User: The target is a type II toxin-antitoxin system VapC family toxin from a Solirubrobacterales bacterium.

Target sequence: MLCFDSSALIKCYREEEHSPWVREVMEGDPDWCGSALLATEGPIALASSVPEVDALQVADARISRDLGFFFLVAVDADCLFRAVDIGRDFRLRTLDAIHLAAARILPSECSFLTFDDRQREAAESLGLKVIAPPV

Starting nanobody binder: EVQLQESGGGLVQAGGSLRLSCAASGSLFFLKNMGWYRQAPGKQREVVAVIAFLGFTEYVDSVKGRFTISRDNAKNTVYLQMNSLKPEDTAVYYCNVNKSPHRPDDEWGKGTLVTVSS

The two are predicted to dock like this:
């Protein structure tokens, strides 16, 4: 299973550094997953970085369809309590801790895709496989 | 886990209308992509319409302009409004979560039969 944080996911819907690599990683593992936060953070991030109305509408349609294929972990009380411990132990921002909590709730082994060094270090300490772009 | 039940099928004259309903249960229904599918006798099951969680819709060409997929998240229900029905629309109609094309859902409900007479 391939688990996303929001910054990694957004690269599929706007062109930036590593966008082709992220798409290739997604094609290599069709079992996509993550926190239900992706459904909020993704569209918000696209709106602030895709200024043309027609291009934004296309990006919104693509991310909306793709997210419906995800196994999304609810941000419920169990997820939030796990995120408290993770955020305190690794000194993470709240949203970063929630993404990791969701990855730990998943029923099987997953690879965590992130571009954030602090999140990567926390994920490794939690025993998650991490996929990061080549340097 | 989402549990689904189709209803609203029946016998209708060509040019008539029907509204199919899909009652859903389970967490995060409002984030699921939902779809209507159909299987005519001797044919493979095909996608008819899909609705994404932000409300974007897609239709197979043969029904575009005649069918409308919609959802009511307060009632956990997906609808298919079928207008200008043709005999070619005769099929068993199924509702399901529109999952990844690489992990097709193997579980299908009983569906609801739509018969369109000349």
């Amino acid at each position: 299973m391939l688990c996303f944080d929001s910054s990694a996911l957004i690269k599929c819907y706007r062109e930036e550094e590593h966008s082709p690599w992220v798409r290739e990683v997604m094609e290599g593992d069709p079992d996509w997953c993550g926190s239900a936060l992706l459904a909020t953070e993704g569209p918000i991030a696209l709106a602030s970085s895709v200024p043309e109305v027609d291009a934004l509408q296309v990006a919104d349609a693509r991310i909306s369809r793709d997210l419906g294929f995800f196994f999304l972990v609810a941000v419920d009380a169990d997820c939030l309590f796990r995120a408290v411990d993770i955020g305190r132990d690794f000194r993470l921002r709240t949203l970063d801790a929630i993404h990791l909590a969701a990855a730990r709730i998943l029923p099987s082994e997953c690879s965590f895709l992130t571009f954030d060094d602090r999140q990567r270090e926390a994920a490794e300490s939690l025993g998650l496989k991490v996929i990061a772009p080549p340097v | 886990e989402v549990q689904l039940q189709e209803s609203g099928g029946g016998l209708v004259q060509a040019g008539g209308s029907l509204r199919l309903s899909c009652a859903a249960s389970g967490s995060l229904f409002f984030l699921k992509n939902m779809g209507w599918y159909r299987q005519a006798p001797g044919k493979q099951r095909e996608v008819v319409a899909v609705i994404a969680f932000l409300g974007f819709t897609e239709y197979v060409d043969s029904v575009k302009g005649r069918f409308t997929i919609s959802r009511d998240n307060a009632k956990n229900t997906v609808y298919l409004q079928m207008n200008s029905l043709k005999p070619e629309d005769t099929a068993v109609y199924y509702c399901n979560v529109n999952k990844s094309p690489h992990r097709p859902d193997d579980e299908w409900g009983k569906g609801t039969l739509v018969t369109v007479s000349s």

Every structure and binding outcome here is computed, not measured. What does the binder substitution A52N do?

Expert: A52, in CDR2, rests against target helix residue S64. The variant is a better predicted binder and becomes the incumbent. N52 hydrogen-bonds to target S64 and touches R65, perhaps outweighing losses that include binder E58's salt bridge and L54's backbone hydrogen bond.

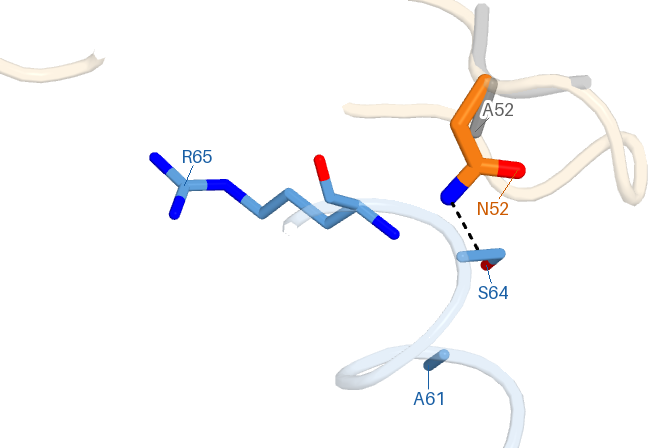
A52N, old side chain gray and new orange, with target A61, S64 and R65 in blue. Each close-up shows one of several predicted models, with close polar atoms joined by dashes; the description keeps to bonds found in a majority of the models.

User: What about L28Y, L31G, F53L and F56S?

Expert: Both CDR1 leucines touch target L72; in CDR2, F53 meets target A39, S64 and L67, and F56 meets Q57, D60 and A61. The variant is predicted to bind far worse. No reliable pose emerges, possibly because three nonpolar side chains shrink together.

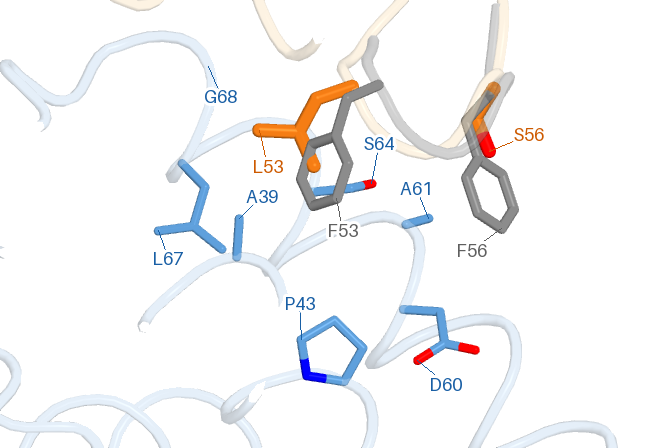
F53L and F56S overlaid on the earlier pose, near target A39, D60 and L67.

User: And L31F, F56Q, P101A and R103S?

Expert: L31 contacts target A39 and L72, F56 the target helix around D60, and CDR3's P101 target W32 and F69; R103 has no stable partner. This is a far poorer predicted binder. Its placement is uncertain, and losing the rings at binder positions 56 and 101 may contribute.

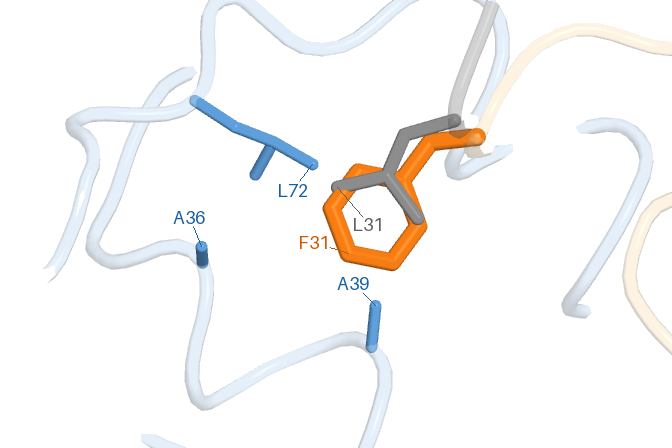
L31F beside target A36, A39 and L72.

User: What if L31F comes with only D105G?

Expert: L31 lies against target A39 and L72, while CDR3's D105 makes no lasting contact. The pair is predicted to bind far worse. There is no dependable pose to explain why.

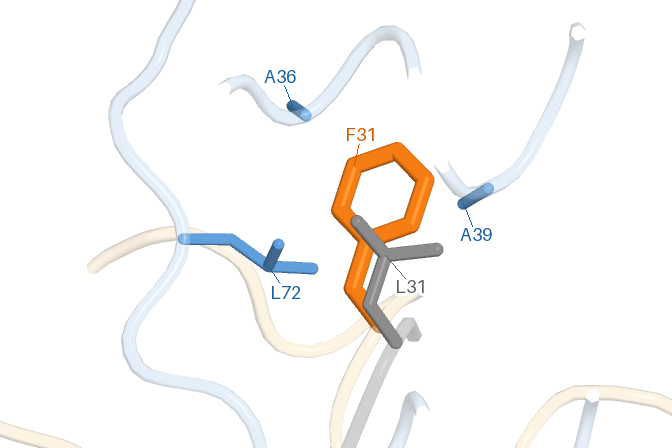
L31F overlaid on the earlier pose, near target A39 and L72.

User: And L31F, M34L, N98E and D105G?

Expert: L31 touches target A39 and L72, and CDR3's N98 touches target F69; M34 and D105 lack steady partners. This variant is predicted to bind better, and all four substitutions carry forward. F31 and E98 keep those contacts, and E98 adds a salt bridge to target R65. That charge pairing plausibly explains the difference from the previous variant, though M34L could also contribute.

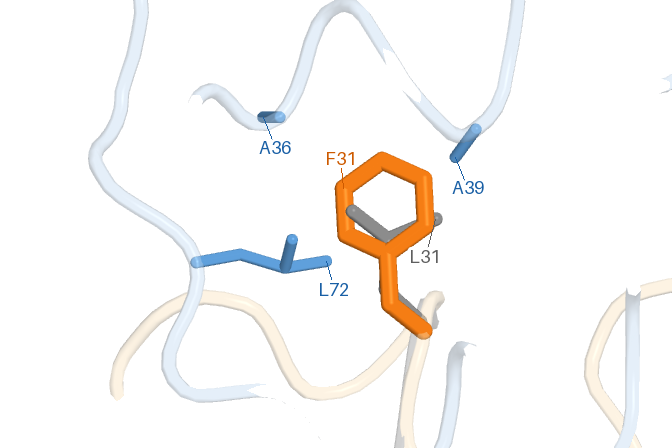
L31F with target A36, A39 and L72.

User: How do F31L, N52G, E98S and H102L fare?

Expert: F31 meets target A39 and L72, N52 hydrogen-bonds to target S64, and E98 pairs with target R65, which H102 grazes. The result is a far poorer predicted binder. The pose shifts, and although L31 keeps its partners, the hydrogen bond and salt bridge vanish, a likely cost.

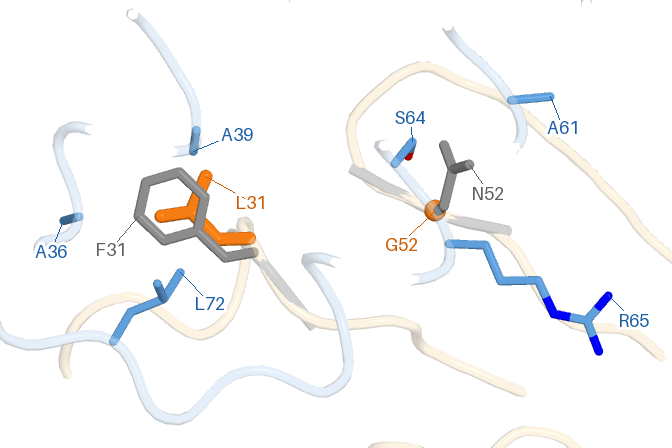
F31L and N52G near target A39, S64 and L72.

User: What about N33D with F56N?

Expert: CDR1's N33 hydrogen-bonds to target R65's backbone, and F56 covers target D60 and A61. The variant is predicted to bind far worse, with no settled pose. Aspartate's side chain cannot donate a hydrogen bond, and asparagine offers less packing surface than phenylalanine; either could matter.

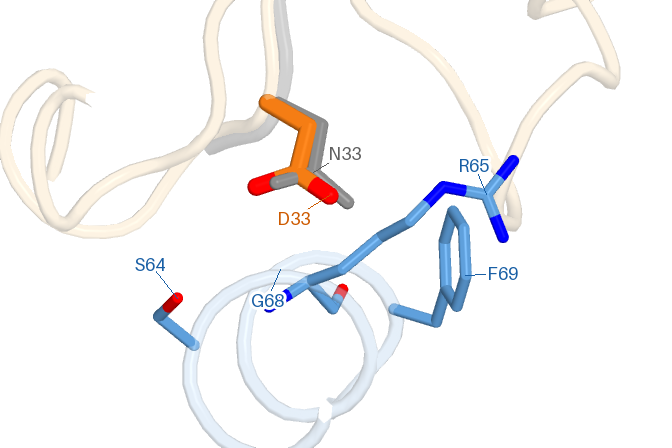
N33D overlaid on the earlier pose, near target R65 and G68.

User: And L28I, F31H, N52D and L54E?

Expert: L28 and F31 share target L72, N52 bonds to target S64, and L54 touches target P43, D60 and S64. This is a much poorer predicted binder. Its pose is unresolved, but the new carboxylates might repel target D60.

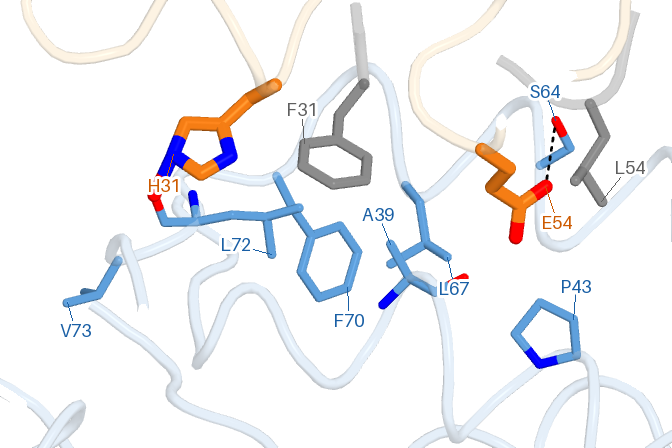
F31H and L54E near target P43, S64 and L72.

User: What do F31M, F53D, F56W and E98Y do?

Expert: The three phenylalanines cover target residues including A39, A61, L67 and L72, while E98 pairs with target R65. The variant is predicted to bind far worse and cannot be placed reliably. Putting a charge against nonpolar surface and removing the salt bridge are plausible causes.

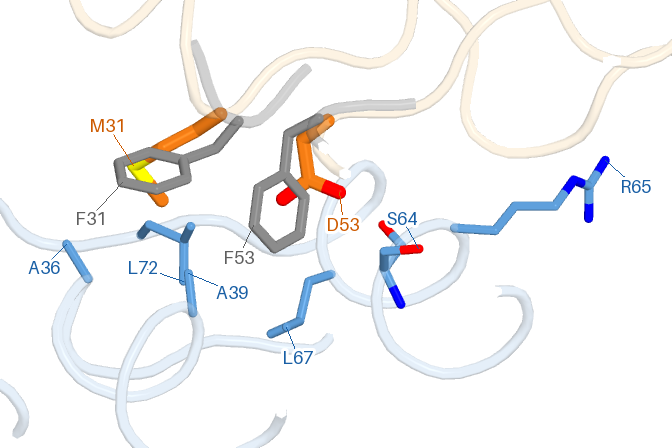
F31M and F53D overlaid on the earlier pose, near target A39, L67 and L72.

User: And F53S, L54M, E58R and S100I?

Expert: F53 and L54 press against target S64 and its surroundings; E58 grazes target R65, and S100 target F69. Together these give a far poorer predicted binder with no clear pose. Serine may leave a packing gap, and arginine may repel target R65.

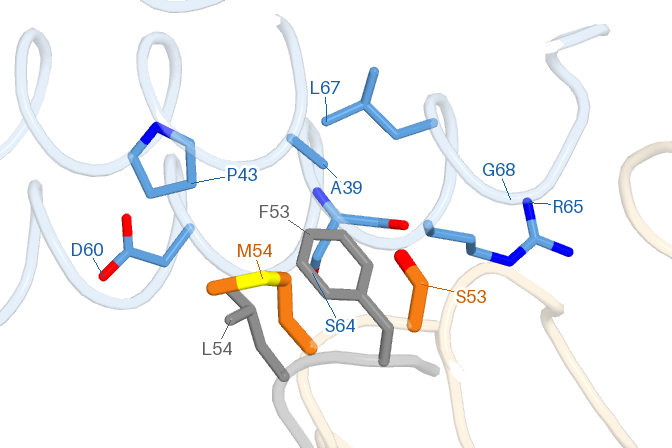
L54M and F53S overlaid on the earlier pose, near target P43, S64 and L67.

User: How about N33F, L54A, F56L and S100T?

Expert: N33 bonds to target R65's backbone, L54 and F56 share target D60, and S100 brushes target F69. The variant is predicted to bind much worse. Its placement is doubtful; losing the amide while trimming CDR2's side chains could be responsible.

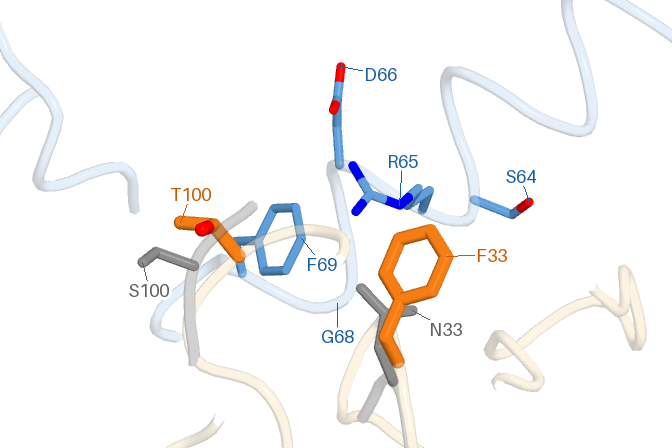
N33F and S100T overlaid on the earlier pose, near target R65 and F69.

User: What does H102R do alone?

Expert: H102, in CDR3, only skims target R65. The variant is a far poorer predicted binder, without a trustworthy pose. Charge repulsion is conceivable in this incumbent, but so faint a contact explains little.

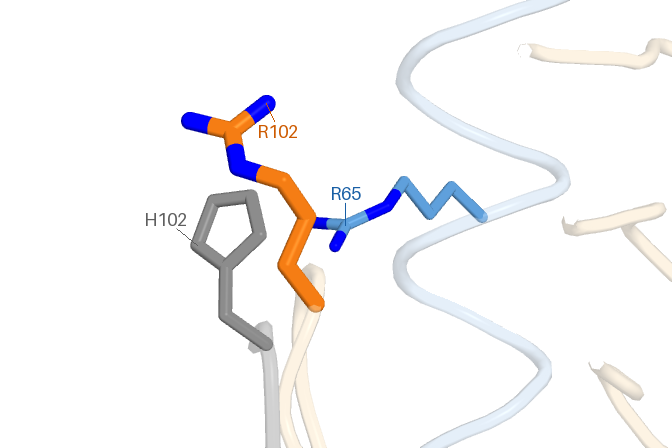
H102R overlaid on the earlier pose, near target R65.

User: And F53Y, E98M, S100D and H102Y?

Expert: F53 sits against target A39, S64 and L67. E98 engages target R65 and F69, which H102 and S100 respectively graze. This variant is predicted to bind far worse. No firm pose emerges, perhaps reflecting the missing salt bridge or an awkward hydroxyl at binder position 53.

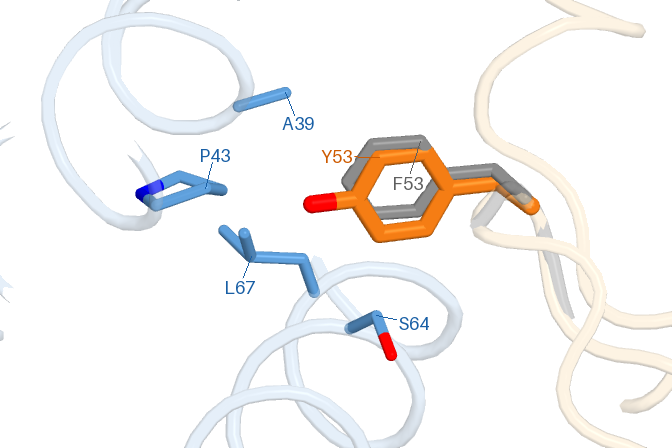
F53Y overlaid on the earlier pose, near target A39, S64 and L67.

User: What about F31Q, T57A, H102R and P104E?

Expert: F31 touches target A39 and L72, H102 skims target R65, and T57 and P104 lack steady partners. This is a better predicted binder and the new incumbent. Q31 hydrogen-bonds to the target backbone at L67 and F70, and binder K32 does so at G68 and F70. Binder F30 gains target A39, while L28 leaves target L72. The other substituted residues make no stable contact, so the new bonds probably drive the gain, although F31Q is not isolated.

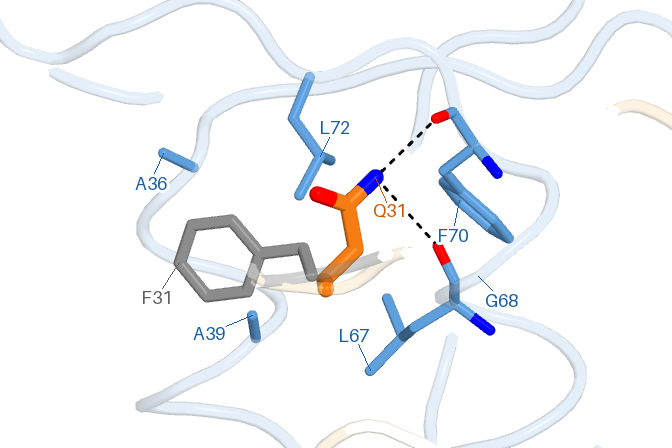
F31Q near target L67, G68, F70 and L72.

User: And F29S with N52A?

Expert: CDR1's F29 touches target A36 and L72, and N52 hydrogen-bonds to target S64. The pair is predicted to bind better, and both carry forward. S29 loses contact, while A52 still rests on target S64. Binder V50 now meets target R65, E58 regains its salt bridge there, and P101 reaches target P30. These gains may outweigh the lost bond, suggesting that the preference at position 52 depends on its surroundings.

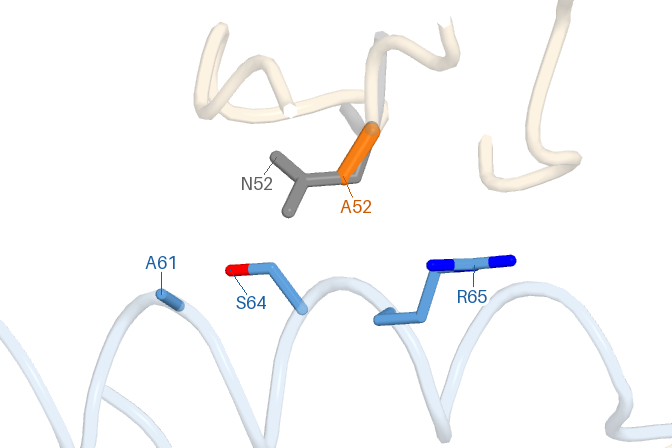
N52A beside target A61, S64 and R65.

User: How do V50I, F53Y, L54V and R102Y fare?

Expert: V50 touches target R65, F53 and L54 cover target A39, P43, S64 and L67, and R102 meets target P30. The result is a far poorer predicted binder. Both tyrosines lack stable contacts, I50 and V54 merely brush the target, and binder P101 loses target P30 and W32. Even conservative changes of shape seem to spoil this fit.

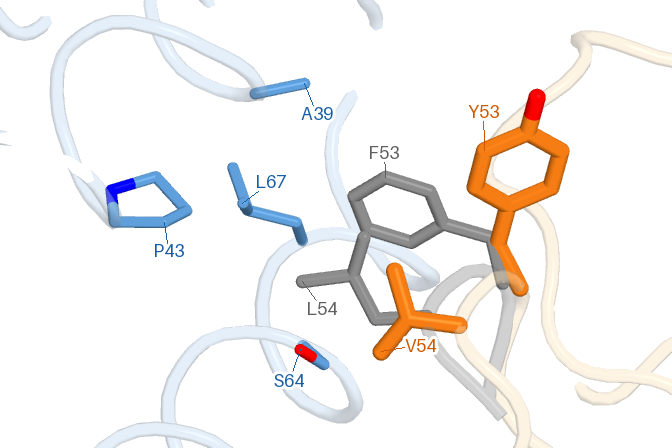
F53Y and L54V near target A39, P43, S64 and L67.

User: And N33F, L54G, E98F and S100H?

Expert: N33 and E98 hold target R65 by its backbone and side chain, L54 meets target P43 and S64, and S100 grazes target F69. The variant is predicted to bind far worse. Its pose is uncertain, plausibly because phenylalanine can replace neither polar link.

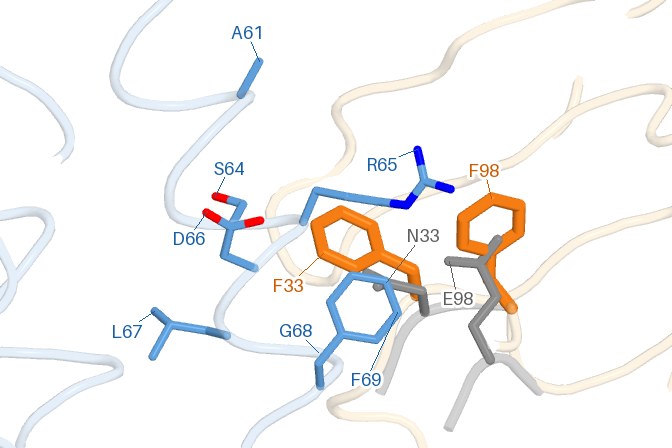
N33F and E98F overlaid on the earlier pose, near target R65 and F69.

User: What about L54V, F56W, S100G and P101T?

Expert: L54 touches target P43 and S64, F56 target D60 and A61, and P101 target P30, W32 and F69, the last also brushed by S100. This is a much poorer predicted binder. V54 makes a backbone hydrogen bond to target S64 and W56 lies against target A61 and R65, but G100 and T101 make only glancing contacts. Lost packing at binder positions 54 and 101 may be the cost.

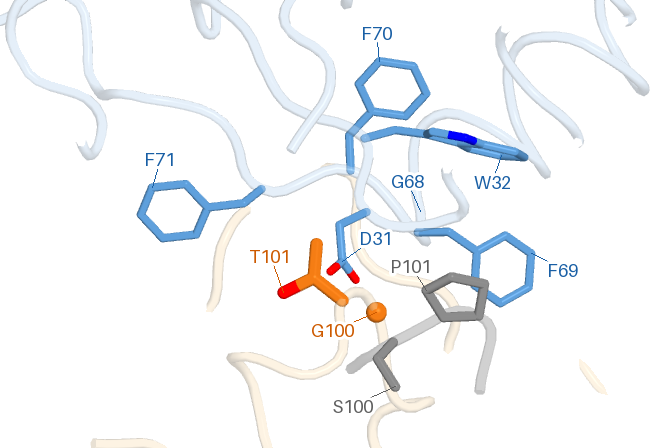
P101T and S100G near target W32 and F69, with the old binder overlaid on the new pose.

User: Which design is best overall, and what does this target want?

Expert: The incumbent, carrying F29S, L31Q, M34L, T57A, N98E, H102R, P104E and D105G, is predicted to bind far better than the start, with a confidently modelled interface.

Final sequence: EVQLQESGGGLVQAGGSLRLSCAASGSLSFQKNLGWYRQAPGKQREVVAVIAFLGFAEYVDSVKGRFTISRDNAKNTVYLQMNSLKPEDTAVYYCNVEKSPRREGDEWGKGTLVTVSS

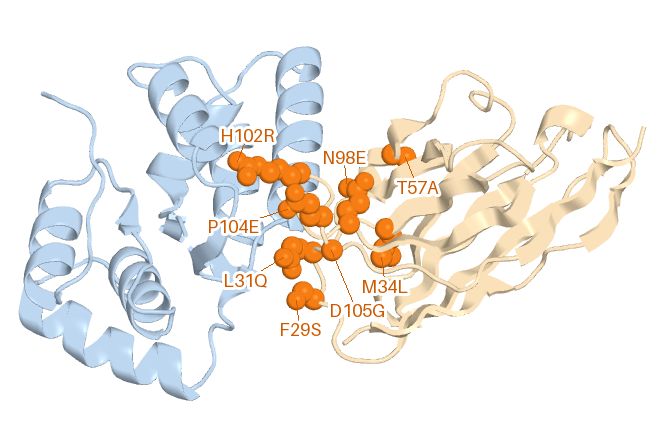
The final complex, target pale blue and binder pale orange, with side chains that differ from the start as orange spheres.

The predictions favor a CDR1 that hydrogen-bonds to the target backbone between R65 and F70, through the amide residues Q31 and N33 and their neighbor K32. In CDR2, they favor nonpolar F53, L54 and F56 against the target's helices, with alanine or asparagine at 52 depending on context. Acidic binder residues at 58 and 98 complement target R65, and proline at 101 fits target P30, W32 and F69.

They disfavor shrinking, reshaping or adding polarity to the CDR2 trio, and replacing binder N33, E98 or P101, though those substitutions always come in groups, so individual blame is uncertain. Context matters too: H102R alone is predicted to bind far worse, yet it belongs to the best design.